Student: An arginine sits on a strand in the middle of this site, with helices and loops around it. The target is a bacterial DUF559 domain-containing protein, and the binder is a nanobody.

Target sequence: MHNHKHLEERRKELRKSLTPAEASLWKSLQRKQLKNRKFRRQHSINNFIVDFYCASEKLIVELDGAVHLDFAQQNYDYERTQILENLGFRIIRFENKLIFENLPEVLENIASHFKD

Starting nanobody: EVQVVESGGGLVQPGGSLRLSCAASGFTLVSRGYNMAWYRQAPGNQHERVAIISSSGSTFYPDSVKGRFTISRDNAKNTGYLQMNSLKSEDTAVYYCARLRNFYAYFFDADYWGQGTQVTVSS

Co-folded model of the target and the binder:
């Protein structure tokens, strides 16, 4: 548990600014463009910073690069996911390259998680 | 009972082909909000996603298999497939079928997966 603080601080450092993929996705999420849902970016939930969050759907959307290389980071990501989902949030993740390769499909997949 | 069963693995020579099948019961393999993917794991390595198909039918592959592997599904049979062509020795691994909520997720985020089927590419 004590390692979660250091890993979350490292996560925050890496996310001080939007990546190109995050910026591209945000252009399509902002101003309720996706089926009239309001997303916020870099929002804090239970002391975790999440990439994008839609409160009305309790939906978290995160962009991720290559497969994680170290086991401690993978375990932290798994435990973080379990904590957030136990609080009632749904978390979905997409590869960064998919944002550039097929953004319309990313948006359709996000919308497929909406409650109606 | 919830079950995922992979089949179709085996021993094949380099350049050969195999077709893997993924039979699911107790849940729908591909539906709104859920995607189906194939992963592989060689000894000493992490799981690698080699194909994913979304509920809308879009498919994605890593560069290591793009052009050689094709994922497909038959919703009426609740079955998924992986056609593997031009096989190489580095494709040797245990292959797993998985259902995902995420369009991108590492293996342990999957909802369901099977015990896997061995693919061995050797002369």
């Amino acid at each position: 548990m004590h390692n979660h603080k250091h890993l979350e601080e490292r996560r925050k450092e890496l996310r001080k600014s939007l990546t190109p993929a995050e910026a591209s996705l945000w252009k399509s999420l902002q101003r309720k463009q996706l089926k009239n849902r309001k997303f916020r970016r870099q929002h804090s939930i239970n002391n975790f910073i999440v990439d994008f969050y839609c409160a009305s759907e309790k939906l978290i959307v995160e962009l991720d690069g290559a497969v994680h290389l170290d086991f401690a980071q993978q375990n932290y990501d798994y435990e973080r996911t379990q904590i957030l989902e136990n609080l009632g949030f749904r978390i979905i993740r997409f590869e960064n390259k998919l944002i550039f390769e097929n953004l319309p499909e990313v948006l359709e997949n996000i919308a497929s998680h909406f409650k109606d | 009972e919830v079950q995922v069963v992979e089949s179709g693995g085996g021993l094949v020579q380099p350049g050969g082909s195999l077709r893997l099948s993924c039979a699911a019961s107790g849940f729908t393999l591909v539906s709104r909000g859920y995607n189906m993917a194939w992963y592989r794991q060689a000894p000493g390595n992490q799981h690698e996603r080699v194909a994913i198909i979304s509920s809308s039918g879009s498919t994605f592959y890593p560069d290591s298999v793009k052009g050689r592997f094709t994922i497909s599904r038959d919703n009426a049979k609740n079955t998924g497939y992986l056609q593997m062509n031009s096989l190489k020795s580095e494709d040797t691994a245990v292959y797993y079928c998985a259902r995902l909520r995420n369009f991108y997720a590492y293996f342990f985020d999957a909802d369901y997966w099977g015990q896997g089927t061995q693919v061995t590419v050797s002369s």

How should I read the comparisons?

Tutor: That arginine is target R93; numbering runs sequentially along each chain, without an antibody scheme. Each design is compared with the parent sequence, meaning the best so far. All structures and binding effects here are computed, and only experiments could confirm them.

Student: What does Y to E at position 104, in CDR3, do?

Tutor: The starting nanobody cannot be placed reliably on the target, so its contacts, including those of Y104, are unknown. Predicted affinity decreases. The variant's placement is also uncertain, leaving the cause open.

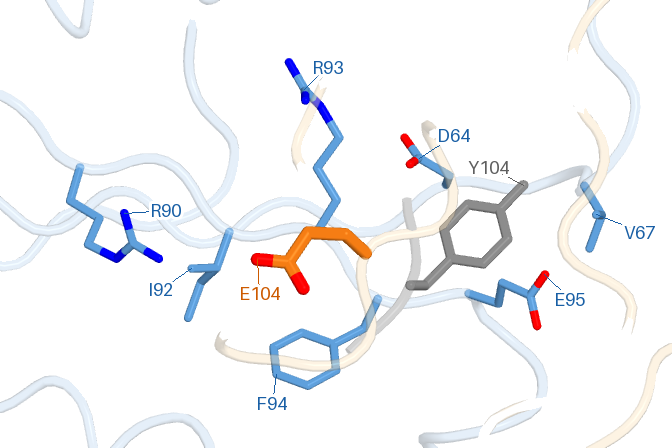
Y to E at position 104, with the old side chain gray, the new one orange, and target residues including D64, R93 and E95 blue. Each close-up shows one of several predicted models, with close polar atoms joined by dashes; the description keeps to bonds found in a majority of the models.

Student: And S to N at position 54, in CDR2?

Tutor: This mutation is disfavored by the calculation. Asparagine is larger than serine, but there is no dependable pose to show whether that matters.

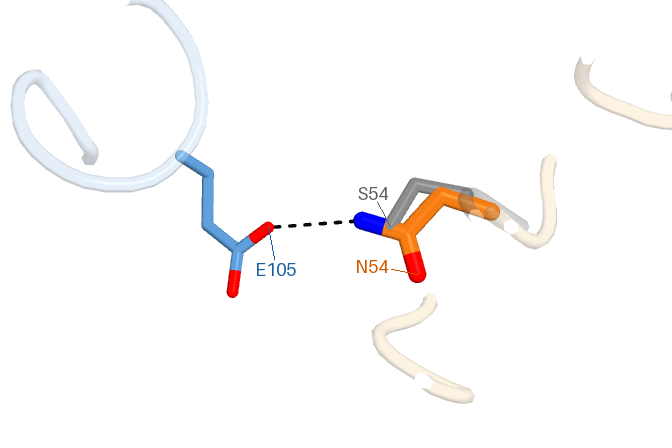
S to N at position 54, shown with target E105.

Student: What about R to S at position 32, in CDR1?

Tutor: Predicted affinity is lower. The nanobody loses a long, positively charged side chain, though its partners cannot be assigned here.

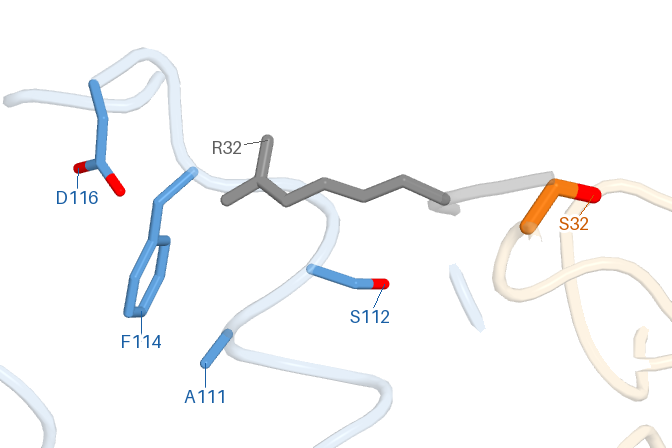
R to S at position 32, with target A111, S112, F114 and D116.

Student: Suppose the mutation is S to D at position 54?

Tutor: The calculation disfavors it. Aspartate adds a negative charge, but where that charge lands is uncertain.

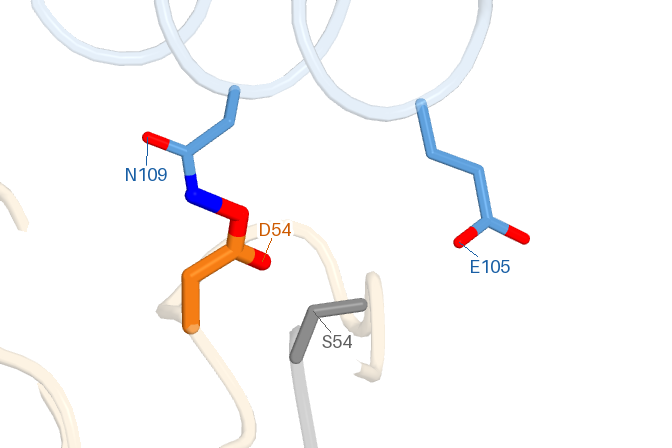
S to D at position 54, with target E105 and N109.

Student: How does S to W at position 56, also in CDR2, fare?

Tutor: Predicted affinity decreases. The bulky ring may be hard to accommodate, although no trustworthy geometry supports that guess.

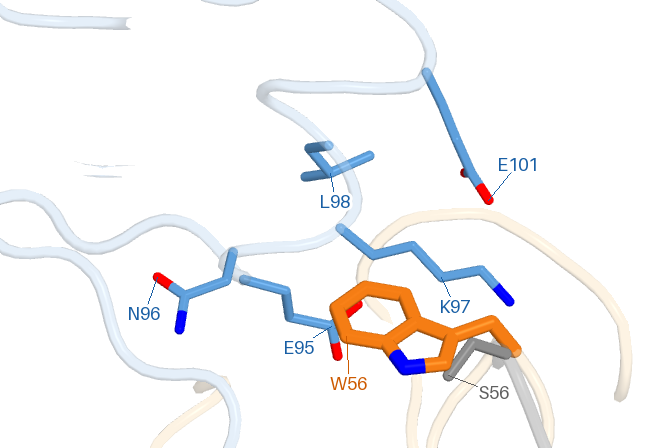
S to W at position 56, with the old binder overlaid on the new pose and target K97, L98 and E101 drawn.

Student: What happens with N to R at position 102, in CDR3?

Tutor: This design has lower predicted affinity. Length and charge change together, and the placement is too uncertain to separate them.

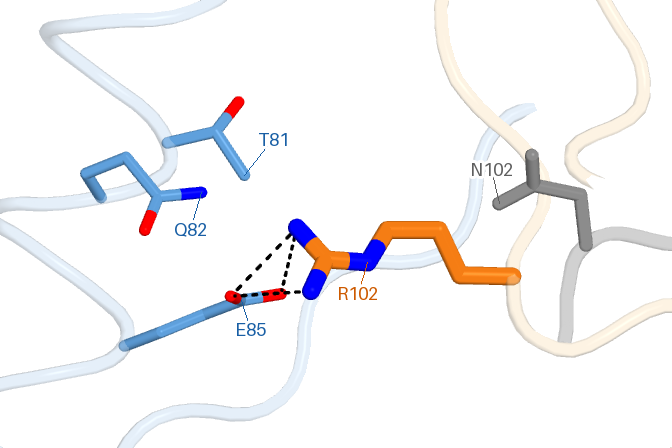
N to R at position 102, with the old binder overlaid on the new pose and target T81, Q82 and E85 drawn.

Student: And Y to S at position 106, further along that loop?

Tutor: It is disfavored by the calculation. The aromatic ring may be useful, but no reliable contacts say how.

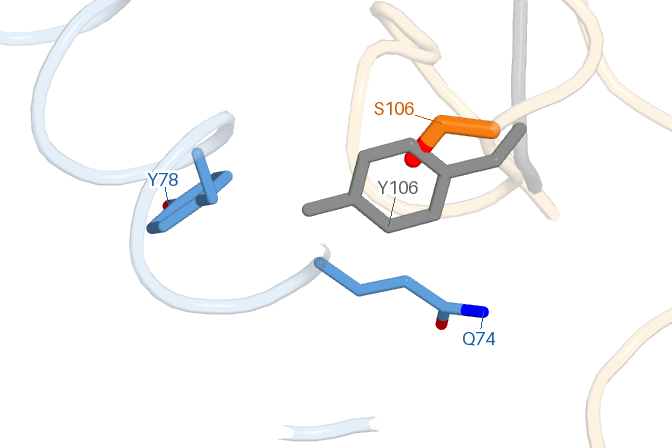
Y to S at position 106, with target Q74 and Y78.

Student: What if Y to S at position 104 comes with Y to N at position 106?

Tutor: Predicted affinity is about unchanged, and the pose remains unresolved. The mutations could be neutral or could offset each other. The starting nanobody is still the parent sequence.

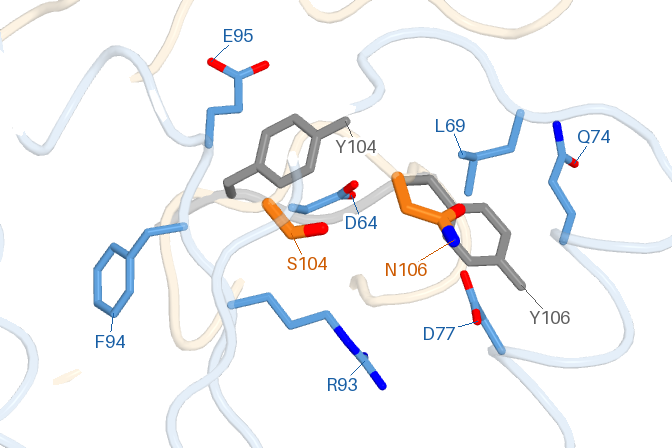
Y to S at position 104 and Y to N at position 106, with target D64, Q74, D77 and R93.

Student: What about Y to T at position 104 alone?

Tutor: Predicted affinity is higher, and this becomes the parent sequence. The nanobody now has a credible pose, in which its T104 forms a backbone-to-backbone hydrogen bond with target R93. A compact, uncharged side chain may let the loop approach the target strand more easily than tyrosine or glutamate does.

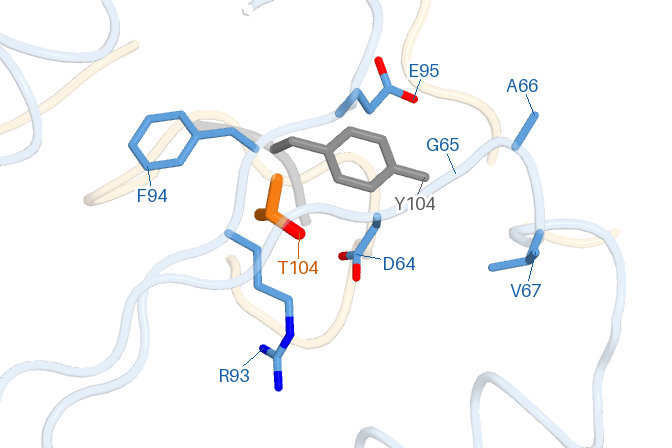
Y to T at position 104, with target D64, R93, F94 and E95.

Student: How does G to F at position 33, in CDR1, compare?

Tutor: In the parent sequence, G33 just grazes target S112. With phenylalanine, predicted affinity decreases sharply, and the nanobody no longer has a reliable placement. There may be no room for a ring, or the loop may need glycine's backbone freedom.

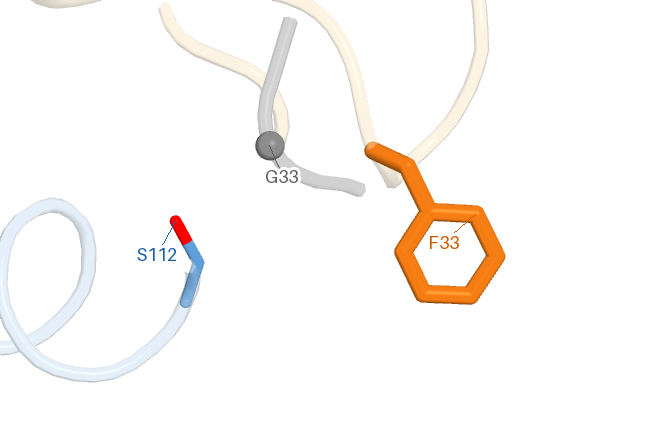
G to F at position 33, with the variant overlaid on the earlier design's pose and target S112 drawn.

Student: And N to I at position 102?

Tutor: N102 rests against target I92. The modelled interface deteriorates. Isoleucine still meets I92, but binder T104 loses its backbone bond to target R93, binder R101 its packing with target R90, and binder D63 its salt bridge to target K97. The branched side chain probably shifts the loop, even though pairing two hydrophobic residues looks attractive locally.

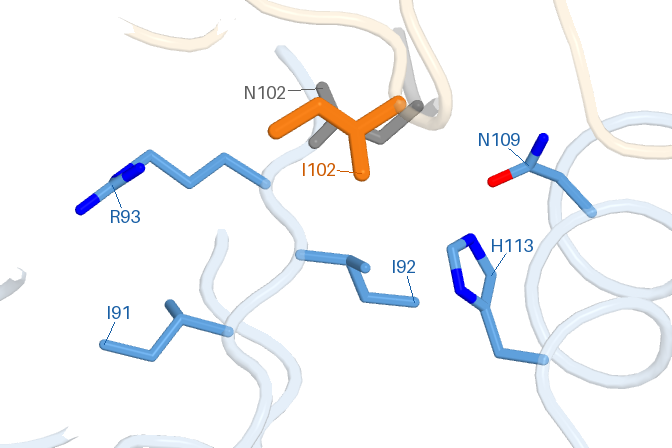
N to I at position 102, with target I92, R93, N109 and H113.

Student: What does S to R at position 54 do?

Tutor: S54 hydrogen-bonds to target E105. Arginine is disfavored by the calculation, and the pose becomes uncertain despite the opposite charges. Since asparagine and aspartate also lower predicted affinity, serine's small size and hydroxyl seem to matter more than charge.

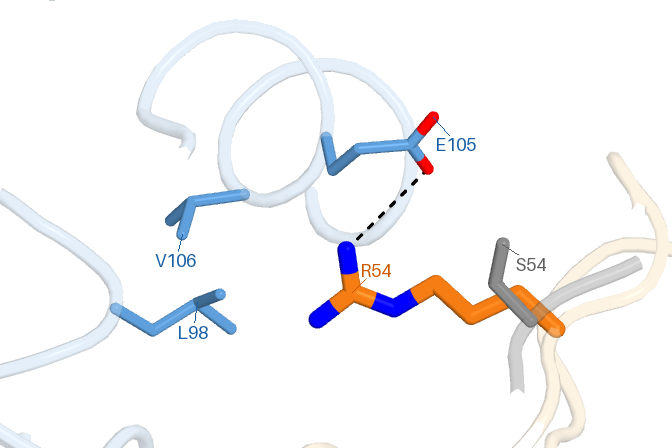
S to R at position 54, with target L98, E105 and V106.

Student: How about N to G at position 102?

Tutor: The parent sequence still has N102 against target I92. Predicted affinity increases, so glycine is carried forward. It only brushes target I92, R93, F94 and N109, but contacts appear elsewhere. The backbone of binder G33 hydrogen-bonds to target H113, binder R101 forms a salt bridge with target E85, and binder D109 leans on target R93. The salt bridge from binder D63 to target K97 is lost. Given the arginine and isoleucine results, removing this side chain likely gives the loops room to settle.

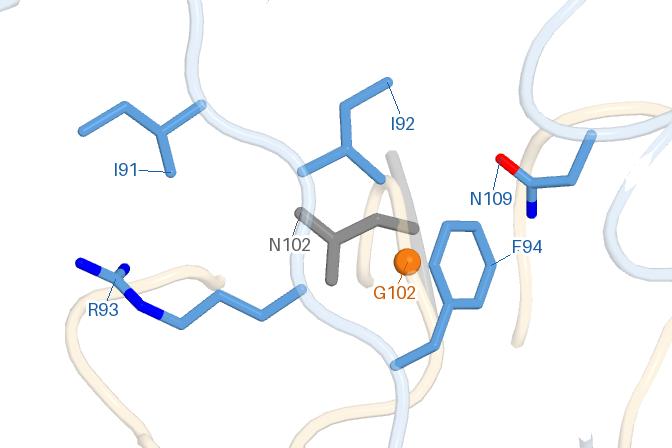
N to G at position 102, with target I92, R93, F94 and N109.

Student: What follows from S to P at position 56 together with T to S at position 104?

Tutor: S56 hydrogen-bonds to target N102 and E105, with a backbone bond to E105 as well. In this parent sequence, T104 makes only light contact with target D64, R93 and E95. The modelled interface improves, and both mutations are kept.

P56 lies against E105, while S104 makes the backbone-to-backbone bond with R93. Binder R32 gains a salt bridge to target E108, binder Q46 meets target L69, and binder S58 hydrogen-bonds to target N102, although binder D109 loses its packing against R93. Proline may stiffen CDR2 and serine may ease strand pairing, but neither can be credited alone.

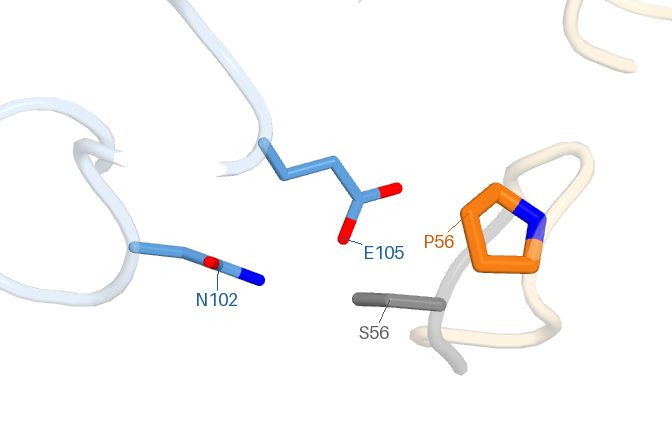
S to P at position 56, with target N102 and E105.

Student: And R to Y at position 101 with Y to L at position 106, both in CDR3?

Tutor: R101 forms its salt bridge with target E85 and lies against I92 and H113, though near the like-charged R90. Y106 contacts target Q74, D77 and R93, and hydrogen-bonds to D77. Predicted affinity is far lower for the pair.

Y101 fits against target R90, I92 and H113 but cannot replace the salt bridge, and L106 merely skims target D64. Binder R32, Y34 and Q46 also lose contacts with target E108, H113 and F71, respectively. Losing partners for two acidic residues plausibly outweighs any relief of charge repulsion, though each mutation's share is unknown.

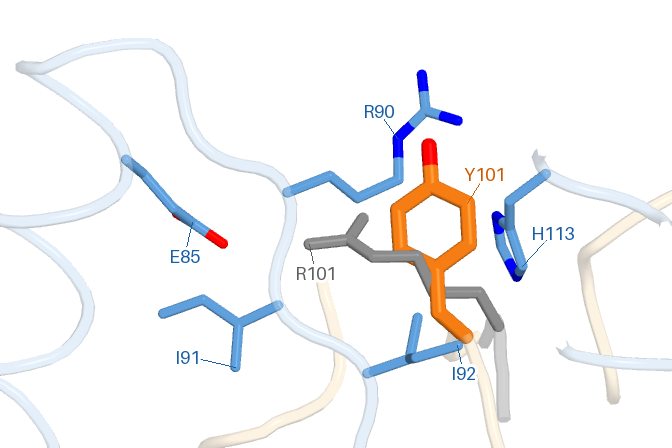
R to Y at position 101, with target E85, R90, I92 and H113.

Student: What about F to Y at position 108, in the same loop?

Tutor: F108 nestles against Q74, D77 and Y78 on a target helix. The modelled interface deteriorates. Tyrosine keeps only faint contact with Q74 and Y78. Backbone hydrogen bonds appear from binder R101 to target N109 and H113, and from binder F103 to target E95. However, binder Q46 loses its packing with target L69 and F71, and binder S58 its bond to target N102. The added hydroxyl may fit poorly against the helix and shift the nanobody.

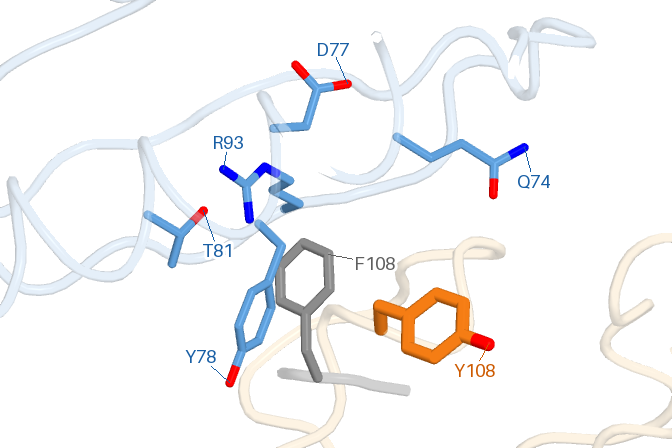
F to Y at position 108, with target Q74, D77, Y78 and T81.

Student: Which design ranks highest overall?

Tutor: It carries S to P at position 56, N to G at position 102 and Y to S at position 104. Its predicted affinity is far higher than the starting nanobody's, and its interface is modelled with confidence.

Its sequence: EVQVVESGGGLVQPGGSLRLSCAASGFTLVSRGYNMAWYRQAPGNQHERVAIISSPGSTFYPDSVKGRFTISRDNAKNTGYLQMNSLKSEDTAVYYCARLRGFSAYFFDADYWGQGTQVTVSS

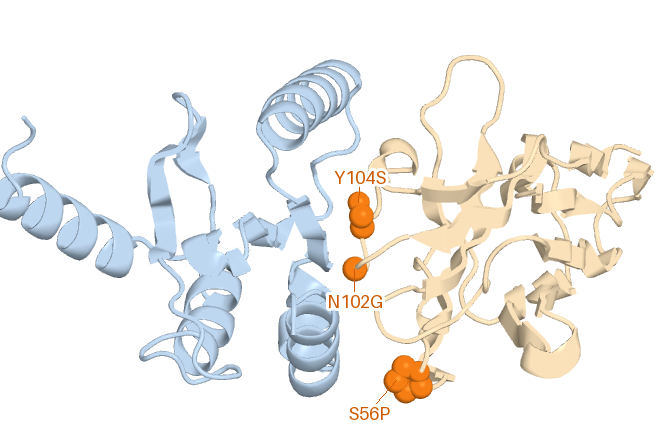
The whole final complex, with the target pale blue, the binder pale orange, and side chains that differ from the start as orange spheres.

Student: So what does this target want from a binder?

Tutor: The predictions favor a CDR3 that pairs with the target strand, with binder F103 and S104 both bonding to the backbone of R93. Glycine at 102 and a small hydroxyl-bearing residue at 104 appear to permit that approach. Aromatic residues supply the surrounding packing: F103 against target F94 and L98, Y106 against Q74 and D77, and F108 against those two and Y78.

Around that core, the favored design pairs binder R101 with target E85, binder R32 with target E108, framework R49 with target E95, and binder D109 with target R93. In CDR2, the compact S54, P56 and S58 gather around target E105, while in CDR1, G33 and Y34 meet target H113.

The calculation disfavors larger replacements at 33, 54 and 102, tryptophan at 56, glutamate at 104, serine at 32 or 106, tyrosine at 108, and tyrosine at 101 combined with leucine at 106. Overall, it favors small residues where the loops come close to the target, with the neighboring aromatic and charged contacts preserved.